A lone tryptophan sits on a strand within this binding site, among hydrophobic side chains from the surrounding strands, helices and loops. The target is a bacterial PRELI-like family protein, or possibly one domain of it. The binder is a 69-residue miniprotein with three helices and a short tail. All structures here are generated by computer, and their binding is predicted rather than measured.

Target sequence: MKFKANFLFDGPIDMVWEAREKRFENPDKFPELQKHEEISRREEGKKIFSKRIIELSASIPKPLQKVLSDDMMKTIDESVYDMESNVHTWTITPKAGSKLFKCTGYSKYNEYEEGGQKKTKRELELEVKVDLPLLGKMAEQVILEAYKKNLEKDNQTIAKMIKIMKEENA

Starting binder: MSKEEIKKELKKLLKILEELAKKGGEGVEEFVETFVKILAIIEKMDPKERKIYKNHLRALIYAKYSIPV

A model of the two together, with the target as the first chain:
């Protein structure tokens, strides 16, 4: 099931990309962000390949954890960022429970000027695949709608970090 | 309670859980309460049917708590 969105950021592309990482260095200001560990990072020309493990257990209430193994409470994020085209692609899957949930995504970052200031538009497309037996077509839509809200909140943390970075540099 | 009545209650609880999942990070206490009720019901089902509902619950957890990058 596919989803498209646009997000606007009050800064140039390089600031947006810095903010995406710097928010994780500020846990007191972003307690909602999940811990992650970078397993590998490789730069080839203008492309950055990364693989990260994201830990969900601190975010998931204990009673819900009873249906998950420890590895099910981890997701693997594999991504490629092309600094020449400003295109970011990613795949997120559980470390265990393999084909239950898969998110694949694409973002293009476009810089523009407004009132003499550089701003960024993120054009995002993603697909969420959930391998559920037939409990109903509505279940797939509900899962996508819940994920869209998390995506919107995640992009708001980037915007918040950009404001912080601007204040620090003022 | 008959099997039919149990399945009706389960469907009702699943609809509630799905609506609560749409709230993102809001309504966590209600989501957990409904989730636990569903767990208690599915534990009494045969293993194949229980696995189907368990996987549905797992997918809702990922939808609610997994963050895209």
């Amino acid at each position: 099931m596919k989803f498209k969105a646009n997000f606007l950021f009050d800064g140039p592309i390089d600031m947006v990309w810095e903010a995406r990482e710097k928010r994780f260095e500020n846990p007191d200001k972003f307690p909602e962000l999940q811990k992650h560990e970078e397993i590998s990072r490789r730069e080839e020309g203008k492309k950055i390949f990364s693989k990260r493990i994201i830990e969900l257990s601190a975010s998931i209430p204990k009673p819900l954890q009873k249906v998950l193994s420890d590895d099910m409470m981890k997701t693997i994020d594999e991504s490629v960022y092309d600094m020449e085209s400003n295109v970011h692609t990613w795949t997120i899957t559980p470390k265990a429970g393999s084909k239950l949930f898969k998110c694949t995504g694409y973002s293009k970052y476009n810089e523009y000027e407004e009132g003499g200031q550089k701003k960024t538009k993120r054009e995002l497309e993603l697909e969420v695949k959930v391998d559920l037996p037939l409990l109903g077509k509505m279940a797939e839509q509900v899962i996508l709608e819940a994920y869209k809200k998390n995506l919107e909140k995640d992009n708001q943390t980037i915007a918040k970090m950009i404001k912080i970075m601007k204040e620090e540099n003022a | 309670m008959s099997k039919e009545e149990i399945k009706k209650e389960l469907k009702k609880l699943l609809k509630i859980l799905e609506e609560l999942a749409k709230k993102g990070g809001e309504g966590v206490e209600e989501f957990v309460e409904t989730f636990v009720k569903i767990l208690a019901i599915i534990e009494k089902m045969d293993p194949k049917e229980r696995k189907i509902y368990k996987n549905h619950l797992r997918a809702l957890i990922y939808a609610k708590y997994s963050i895209p990058v």

Each design edits the working design, meaning the best binder so far.

The first design changes Gly24 to Tyr in a loop and Ile61 to Phe in helix 3. In this model, the pair appears to leave the binder far worse at binding. Tyr24 gains hydrogen bonds to target Asn150 and Asp154, but Phe61 trades target Ile60 and Leu64 for Leu56 and Met73. The rigid ring may fit poorly where a branched chain sat.

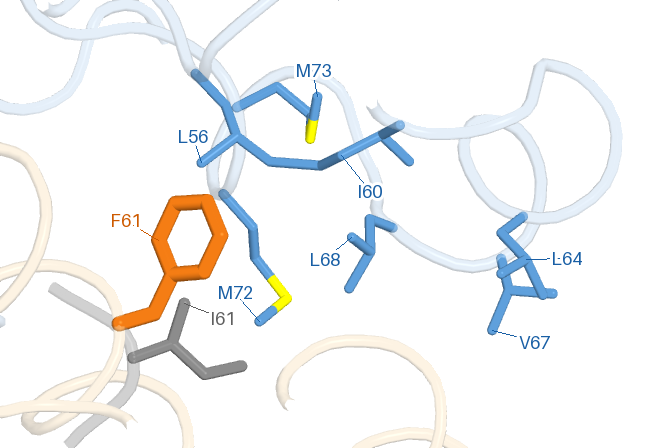
Ile61 to Phe beside target Leu56, Ile60 and Leu64, with the old side chain gray, the new one orange and target residues blue. Only one of the repeated predictions is pictured each time, with dashes for its possible hydrogen bonds; a bond that most other predictions lack is treated as absent in the text.

Carrying Lys22 to Met in helix 1 and Lys54 to Arg in helix 3, the binder is predicted to roughly match the working design. Met22 gives up the salt bridge to target Glu145 but adds packing against Ala146, perhaps an even exchange. Arg54 only grazes target Val67, which the lysine lay against.

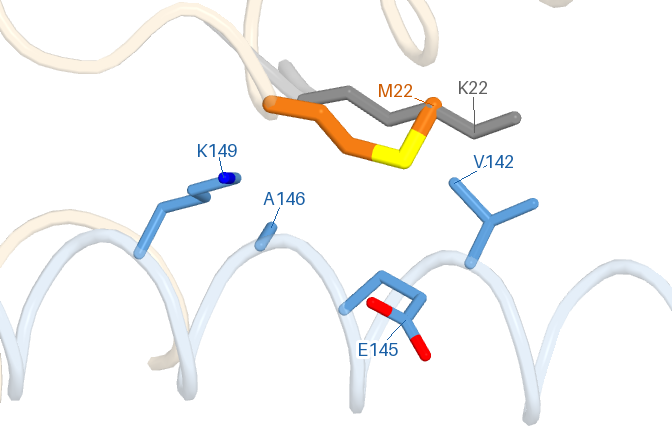
Lys22 to Met near target Val142, Glu145 and Ala146.

The combination of Glu18 to Tyr, Val32 to Glu, Ala59 to Glu and Ile67 to Tyr is worth a look, because it hardly moves predicted binding. In helix 1, Tyr18 leaves target Val142 for Leu135 and Met138, while in the tail Tyr67 keeps the isoleucine's partners. Glu32 loses target Pro63 and Leu64, and Glu59 gains hydrogen bonds to target Ser98 and Asp131. Gains and losses may cancel.

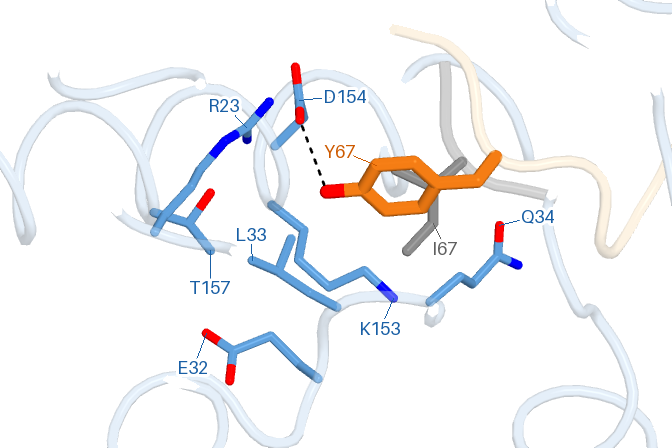
Ile67 to Tyr near target Gln34 and Asp154.

Changing Phe35 to Tyr in helix 2 and Ile67 to Asn is likely very detrimental to binding. Tyr35 loses target Val67, as do binder Lys54 and Arg58, and Asn67 loses target Asp154. The added hydroxyl may be unwelcome against a nonpolar patch, though either edit could be responsible.

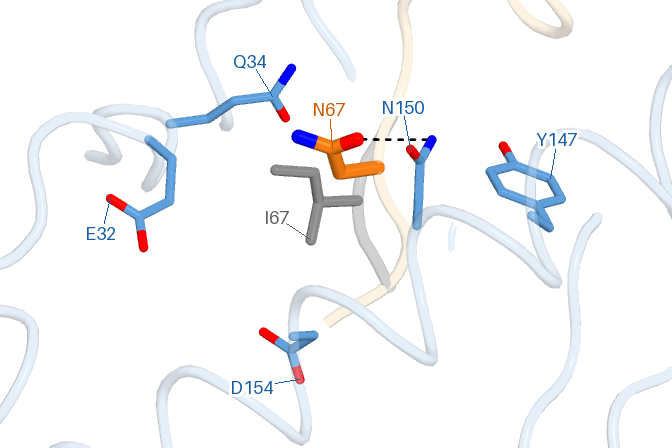
Ile67 to Asn near target Gln34 and Asp154.

With Lys22 to Leu alone, the modelled interaction is essentially undisturbed. Leucine still rests against target Val142 and Glu145, and its backbone gains a hydrogen bond to Lys149. The salt bridge again seems dispensable.

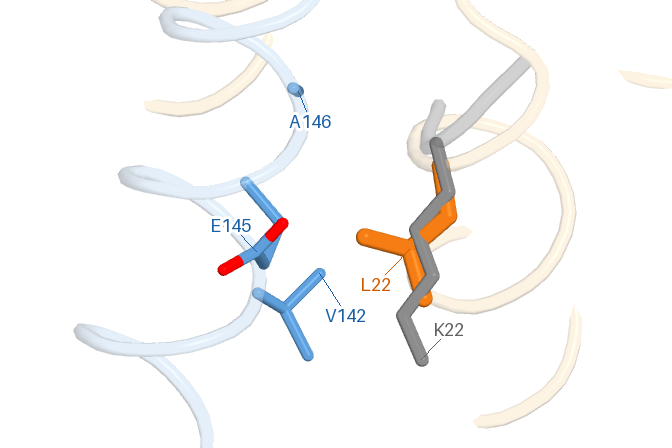
Lys22 to Leu beside target Val142 and Glu145.

Next come Phe35 to Val, Arg58 to Trp, Ala59 to Trp and Tyr62 to His, which appear to leave the binder much worse at binding in this model. Tyr62 had filled a pocket formed by target Leu56, Met72, Pro94, Leu100 and Phe101, and the smaller histidine reaches only Leu56. Val35 and Trp58 both lose target Val67. Trp59 finds new hydrophobic partners, evidently without making up the difference.

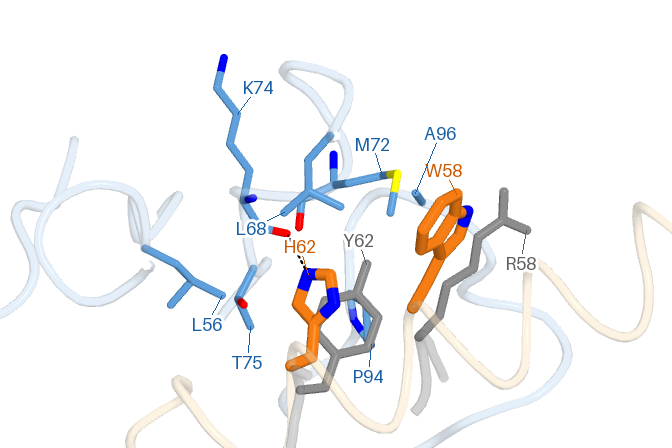
Tyr62 to His and Arg58 to Trp near target Leu56, Leu68, Met72 and Pro94.

Carrying Gly24 to Gln, Val36 to Phe, His56 to Tyr and Ser66 to Leu, the binder forms a stronger predicted interaction, and this becomes the working design. In helix 3, Tyr56 extends the histidine's contacts with target Leu135 and Ala139 to Leu132 and Met138, a nonpolar surface suited to a larger ring. Gln24 hydrogen-bonds to target Asn150, Phe36 meets target Pro63 and Leu64, and Leu66 lies against target Tyr147. Several contacts with target Val67 disappear, and no single edit can be credited with the gain.

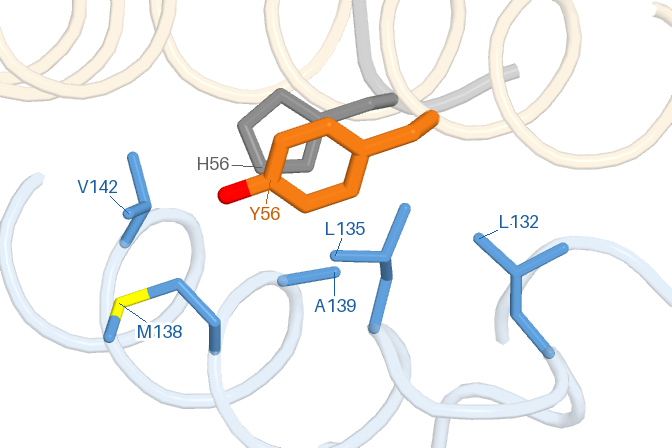
His56 to Tyr among target Leu132, Leu135, Met138 and Ala139.

The set Lys22 to Arg, Ile52 to Val, Ala63 to Gln and Ile67 to Arg deserves attention, because it severely impairs predicted binding. Arg67 makes new hydrogen bonds around target Glu32 and Gln34, and Val52 adds target Leu135. However, Arg22 stops packing against target Val142 and Glu145, and Gln63 loses target Ile143. New polar bonds may not repay lost packing.

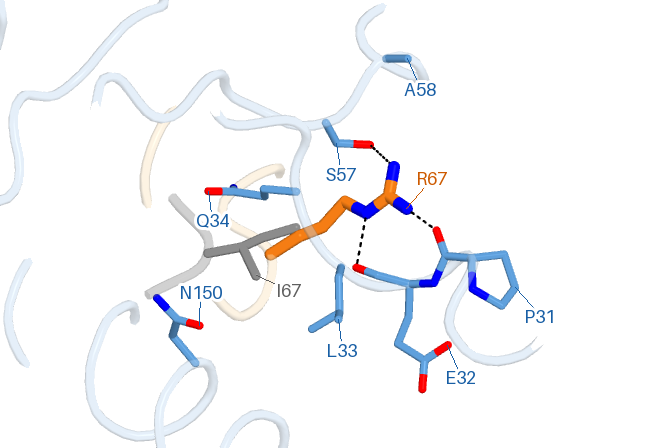
Ile67 to Arg near target Glu32, Gln34 and Ser57.

Together, Lys22 to Glu, Phe36 to Leu, Tyr56 to Asp and Tyr65 to Arg are likely highly detrimental to binding. The model cannot place this binder reliably, so its new contacts are unknown. Plausibly, charges are poor substitutes for Tyr56, which covered target Leu135, and Tyr65, which covered target Ile60 and Pro61.

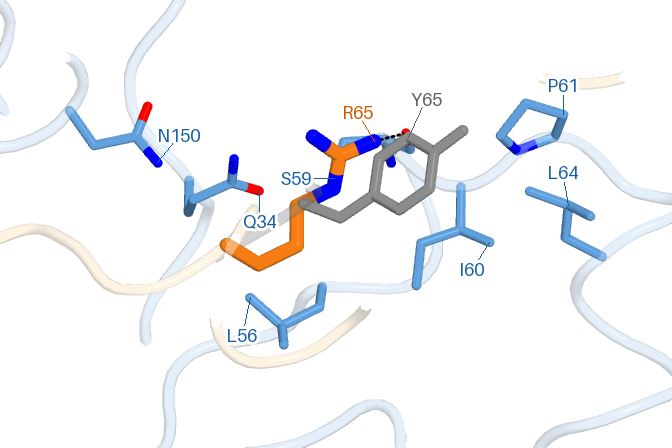
Tyr65 to Arg with target Ser59, Ile60 and Pro61.

Owing to Asn55 to Glu and Leu66 to Gly, the computed interaction is undermined. Glu55 moves from target Leu132 to Ser98 and Leu100. Gly66 keeps the backbone hydrogen bond to target Asn150 but has no side chain to lay against Tyr147, and it may also loosen the tail.

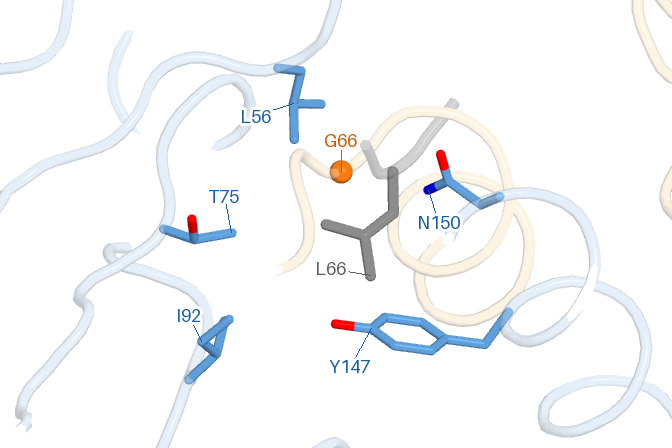
Leu66 to Gly near target Tyr147 and Asn150.

In this model, Ala21 to Ile, Lys22 to His, Tyr53 to Glu and Tyr56 to Val appear to make a poorer binder. Ile21 gains packing and Glu53 bonds to the backbone of target Leu134 and Leu135, but the binder shifts position. His22 loses target Val142, and the short Val56 no longer reaches target Met138 or Ala139, which may outweigh those gains.

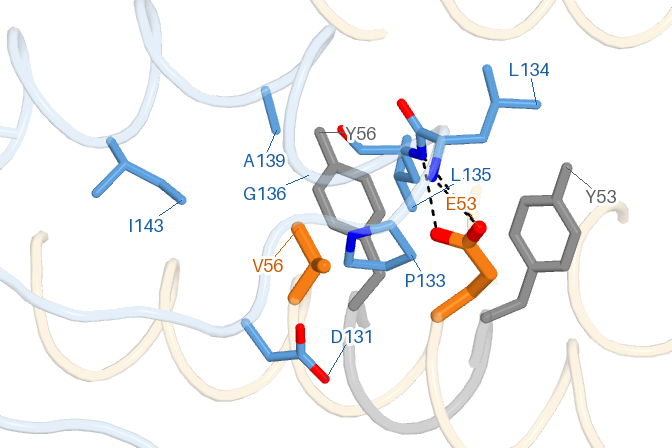
Tyr56 to Val and Tyr53 to Glu near target Pro133, Leu134 and Leu135.

Carrying only Glu18 to Gln, the binder forms a far weaker predicted interaction than the working design. Gln18 keeps target Val142 but loses Met138, and binder Gln24 loses its hydrogen bond to target Asn150. These small changes do not explain so large a drop, especially as an earlier design tolerated tyrosine here.

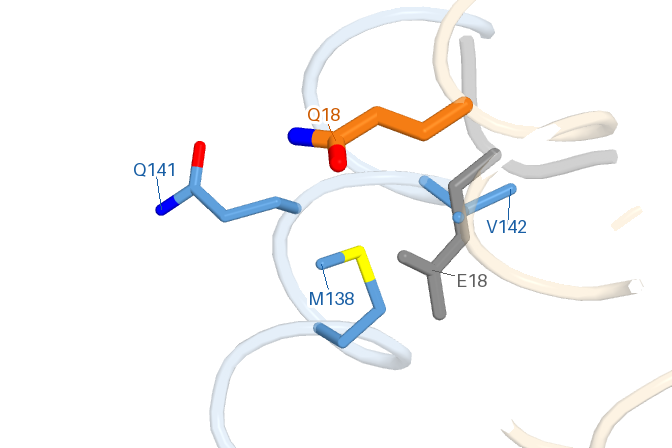
Glu18 to Gln near target Met138 and Val142, with the old binder laid onto the new pose.

The group Ala59 to Gly, Leu60 to Arg, Tyr62 to Asn and Leu66 to Gln is instructive, because it sharply reduces predicted binding. Asn62 hydrogen-bonds to target Thr75 but vacates most of the tyrosine's pocket. Arg60 trades target Val142 for Ile143, Gln66 loses target Tyr147, and the pose shifts. Polar groups probably suit these surfaces badly, and glycine may destabilize helix 3.

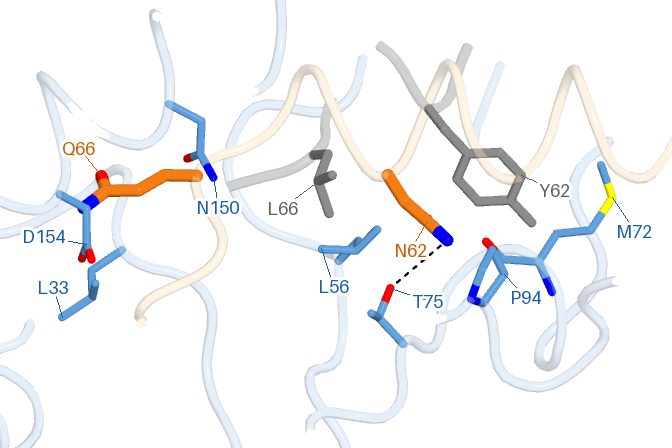
Tyr62 to Asn and Leu66 to Gln near target Leu56, Thr75, Pro94 and Asn150.

Phe36 to Ala, on its own, is likely beneficial for binding, and it is carried forward. Alanine gives up the ring's contacts with target Pro63 and Leu64 and makes no lasting ones itself. Yet binder Leu39, Lys54 and Arg58 all regain their hold on target Val67. The ring may have been propping the surfaces apart, so a residue that touches the target is not necessarily helping.

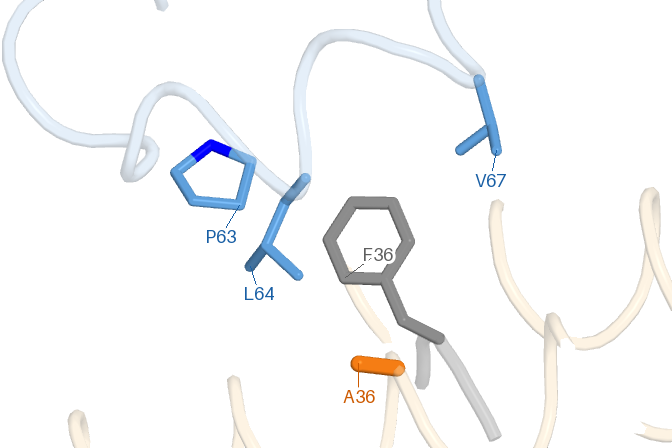
Phe36 to Ala near target Pro63, Leu64 and Val67.

With Lys23 to Asp, Val28 to Gly, Phe35 to Trp and Tyr65 to Leu, the modelled interaction is badly undermined. Neither Asp23 nor Gly28 makes steady contact. The bulkier Trp35 leaves target Val67 for Pro61 and Pro63, while Leu65 loses target Ile60, Pro61 and Leu64. The binder shifts, suggesting that the original rings helped seat it.

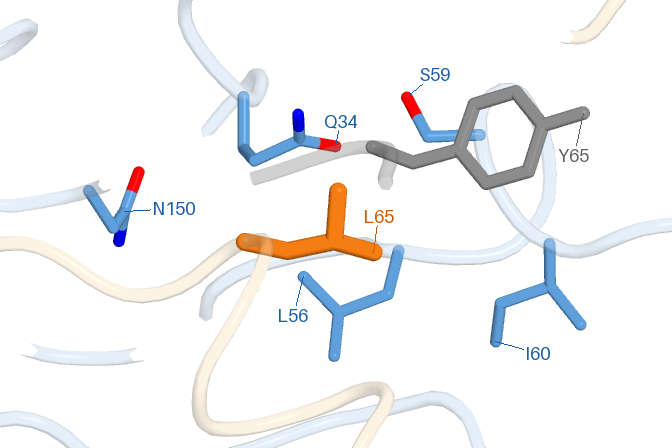
Tyr65 to Leu near target Leu56, Ser59 and Ile60, with the old binder laid onto the new pose.

Phe35 to Ile and Leu66 to Arg appear, in this model, to leave the binder far worse at binding. Ile35 loses target Val67. In the working design Leu66 nestles among target Ile54, Thr75 and Phe101, whereas arginine turns away to form a salt bridge with target Asp154. That bridge may be poor payment for an emptied pocket.

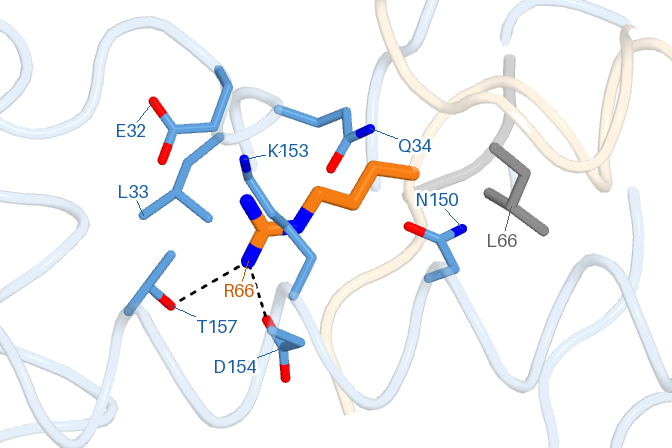
Leu66 to Arg near target Gln34, Asn150 and Asp154.

Carrying Phe35 to Ile, Arg58 to Glu, Leu66 to Phe and Ile67 to Tyr, the binder is predicted to interact much more weakly. Both new rings in the tail make broad contact, Phe66 reaching target Ile92 and Tyr147. But Ile35 only brushes target Leu64 and Val67, and Glu58 loses the arginine's hydrogen bond to the Val67 backbone. Losing that patch probably matters more.

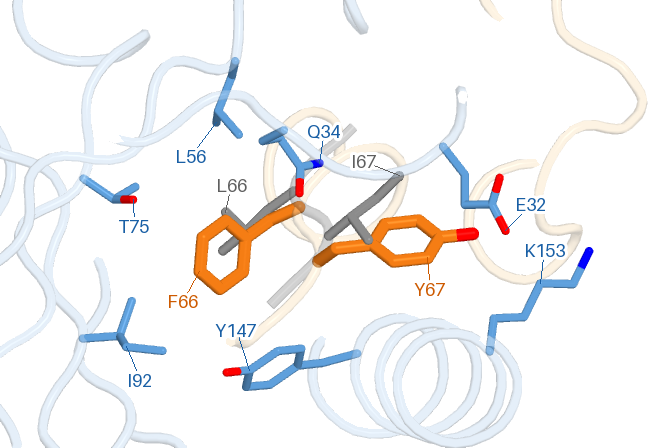
Leu66 to Phe and Ile67 to Tyr near target Gln34, Ile92 and Tyr147.

The pair Ala59 to Ser and Ile67 to Pro is worth a look, because it improves predicted binding, and both edits are kept. Ala59 scarcely met the target, but serine's small hydroxyl bonds to the backbone of target Leu100. Ile67 offered only a backbone bond to target His36, while Pro67 tucks against target Ile92 and Phe101 and its backbone bonds to Tyr147. Proline may also stiffen the tail, though the two edits cannot be separated.

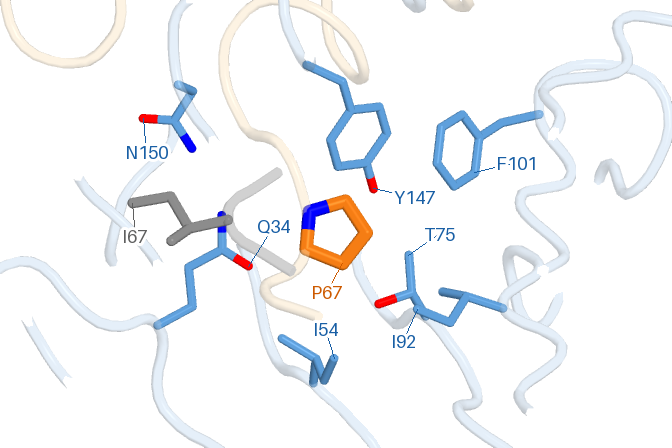
Ile67 to Pro near target Ile92, Phe101 and Tyr147.

This design is the best overall, with a confidently modelled interface and far better predicted binding than the starting binder. It differs from the start at Gln24, Ala36, Tyr56, Ser59, Leu66 and Pro67.

Final binder: MSKEEIKKELKKLLKILEELAKKQGEGVEEFVETFAKILAIIEKMDPKERKIYKNYLRSLIYAKYLPPV

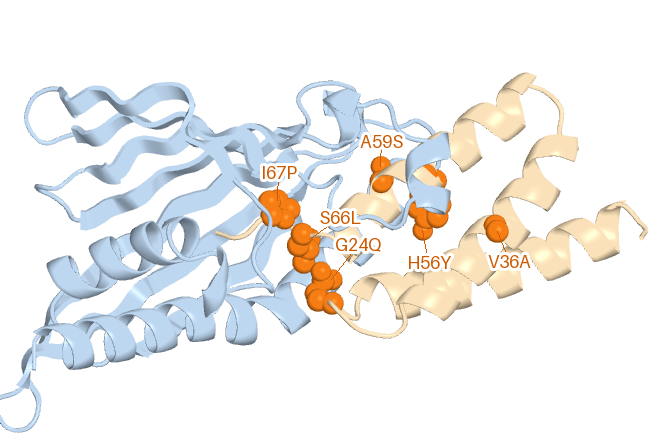
The final complex, with the target pale blue, the binder pale orange and side chains that differ from the start as orange spheres.

For this target, the predictions favor well-fitted nonpolar packing, secured by hydrogen bonds to the target's backbone. Binder Phe35, Arg58 and Ile61 cover the stretch from target Ile60 to Leu68, helped by a small residue at binder position 36. Tyrosines suit binder position 62 in the pocket by target Phe101, position 56 over target Leu135 and Met138, and position 65 against target Pro61. The binder's Ser59, Leu66 and Pro67 supply a small hydrogen-bond donor and a compact hydrophobic tail, which ends with Val69 against target Trp90. Binder position 22 tolerates methionine or leucine, whereas Glu18 should not become glutamine.

Most of these preferences are inferred from grouped edits. Within that limit, the predictions argue against replacing Phe35, shrinking or charging the interface tyrosines, adding bulk at position 36, and trading hydrophobic packing for extra polar contacts.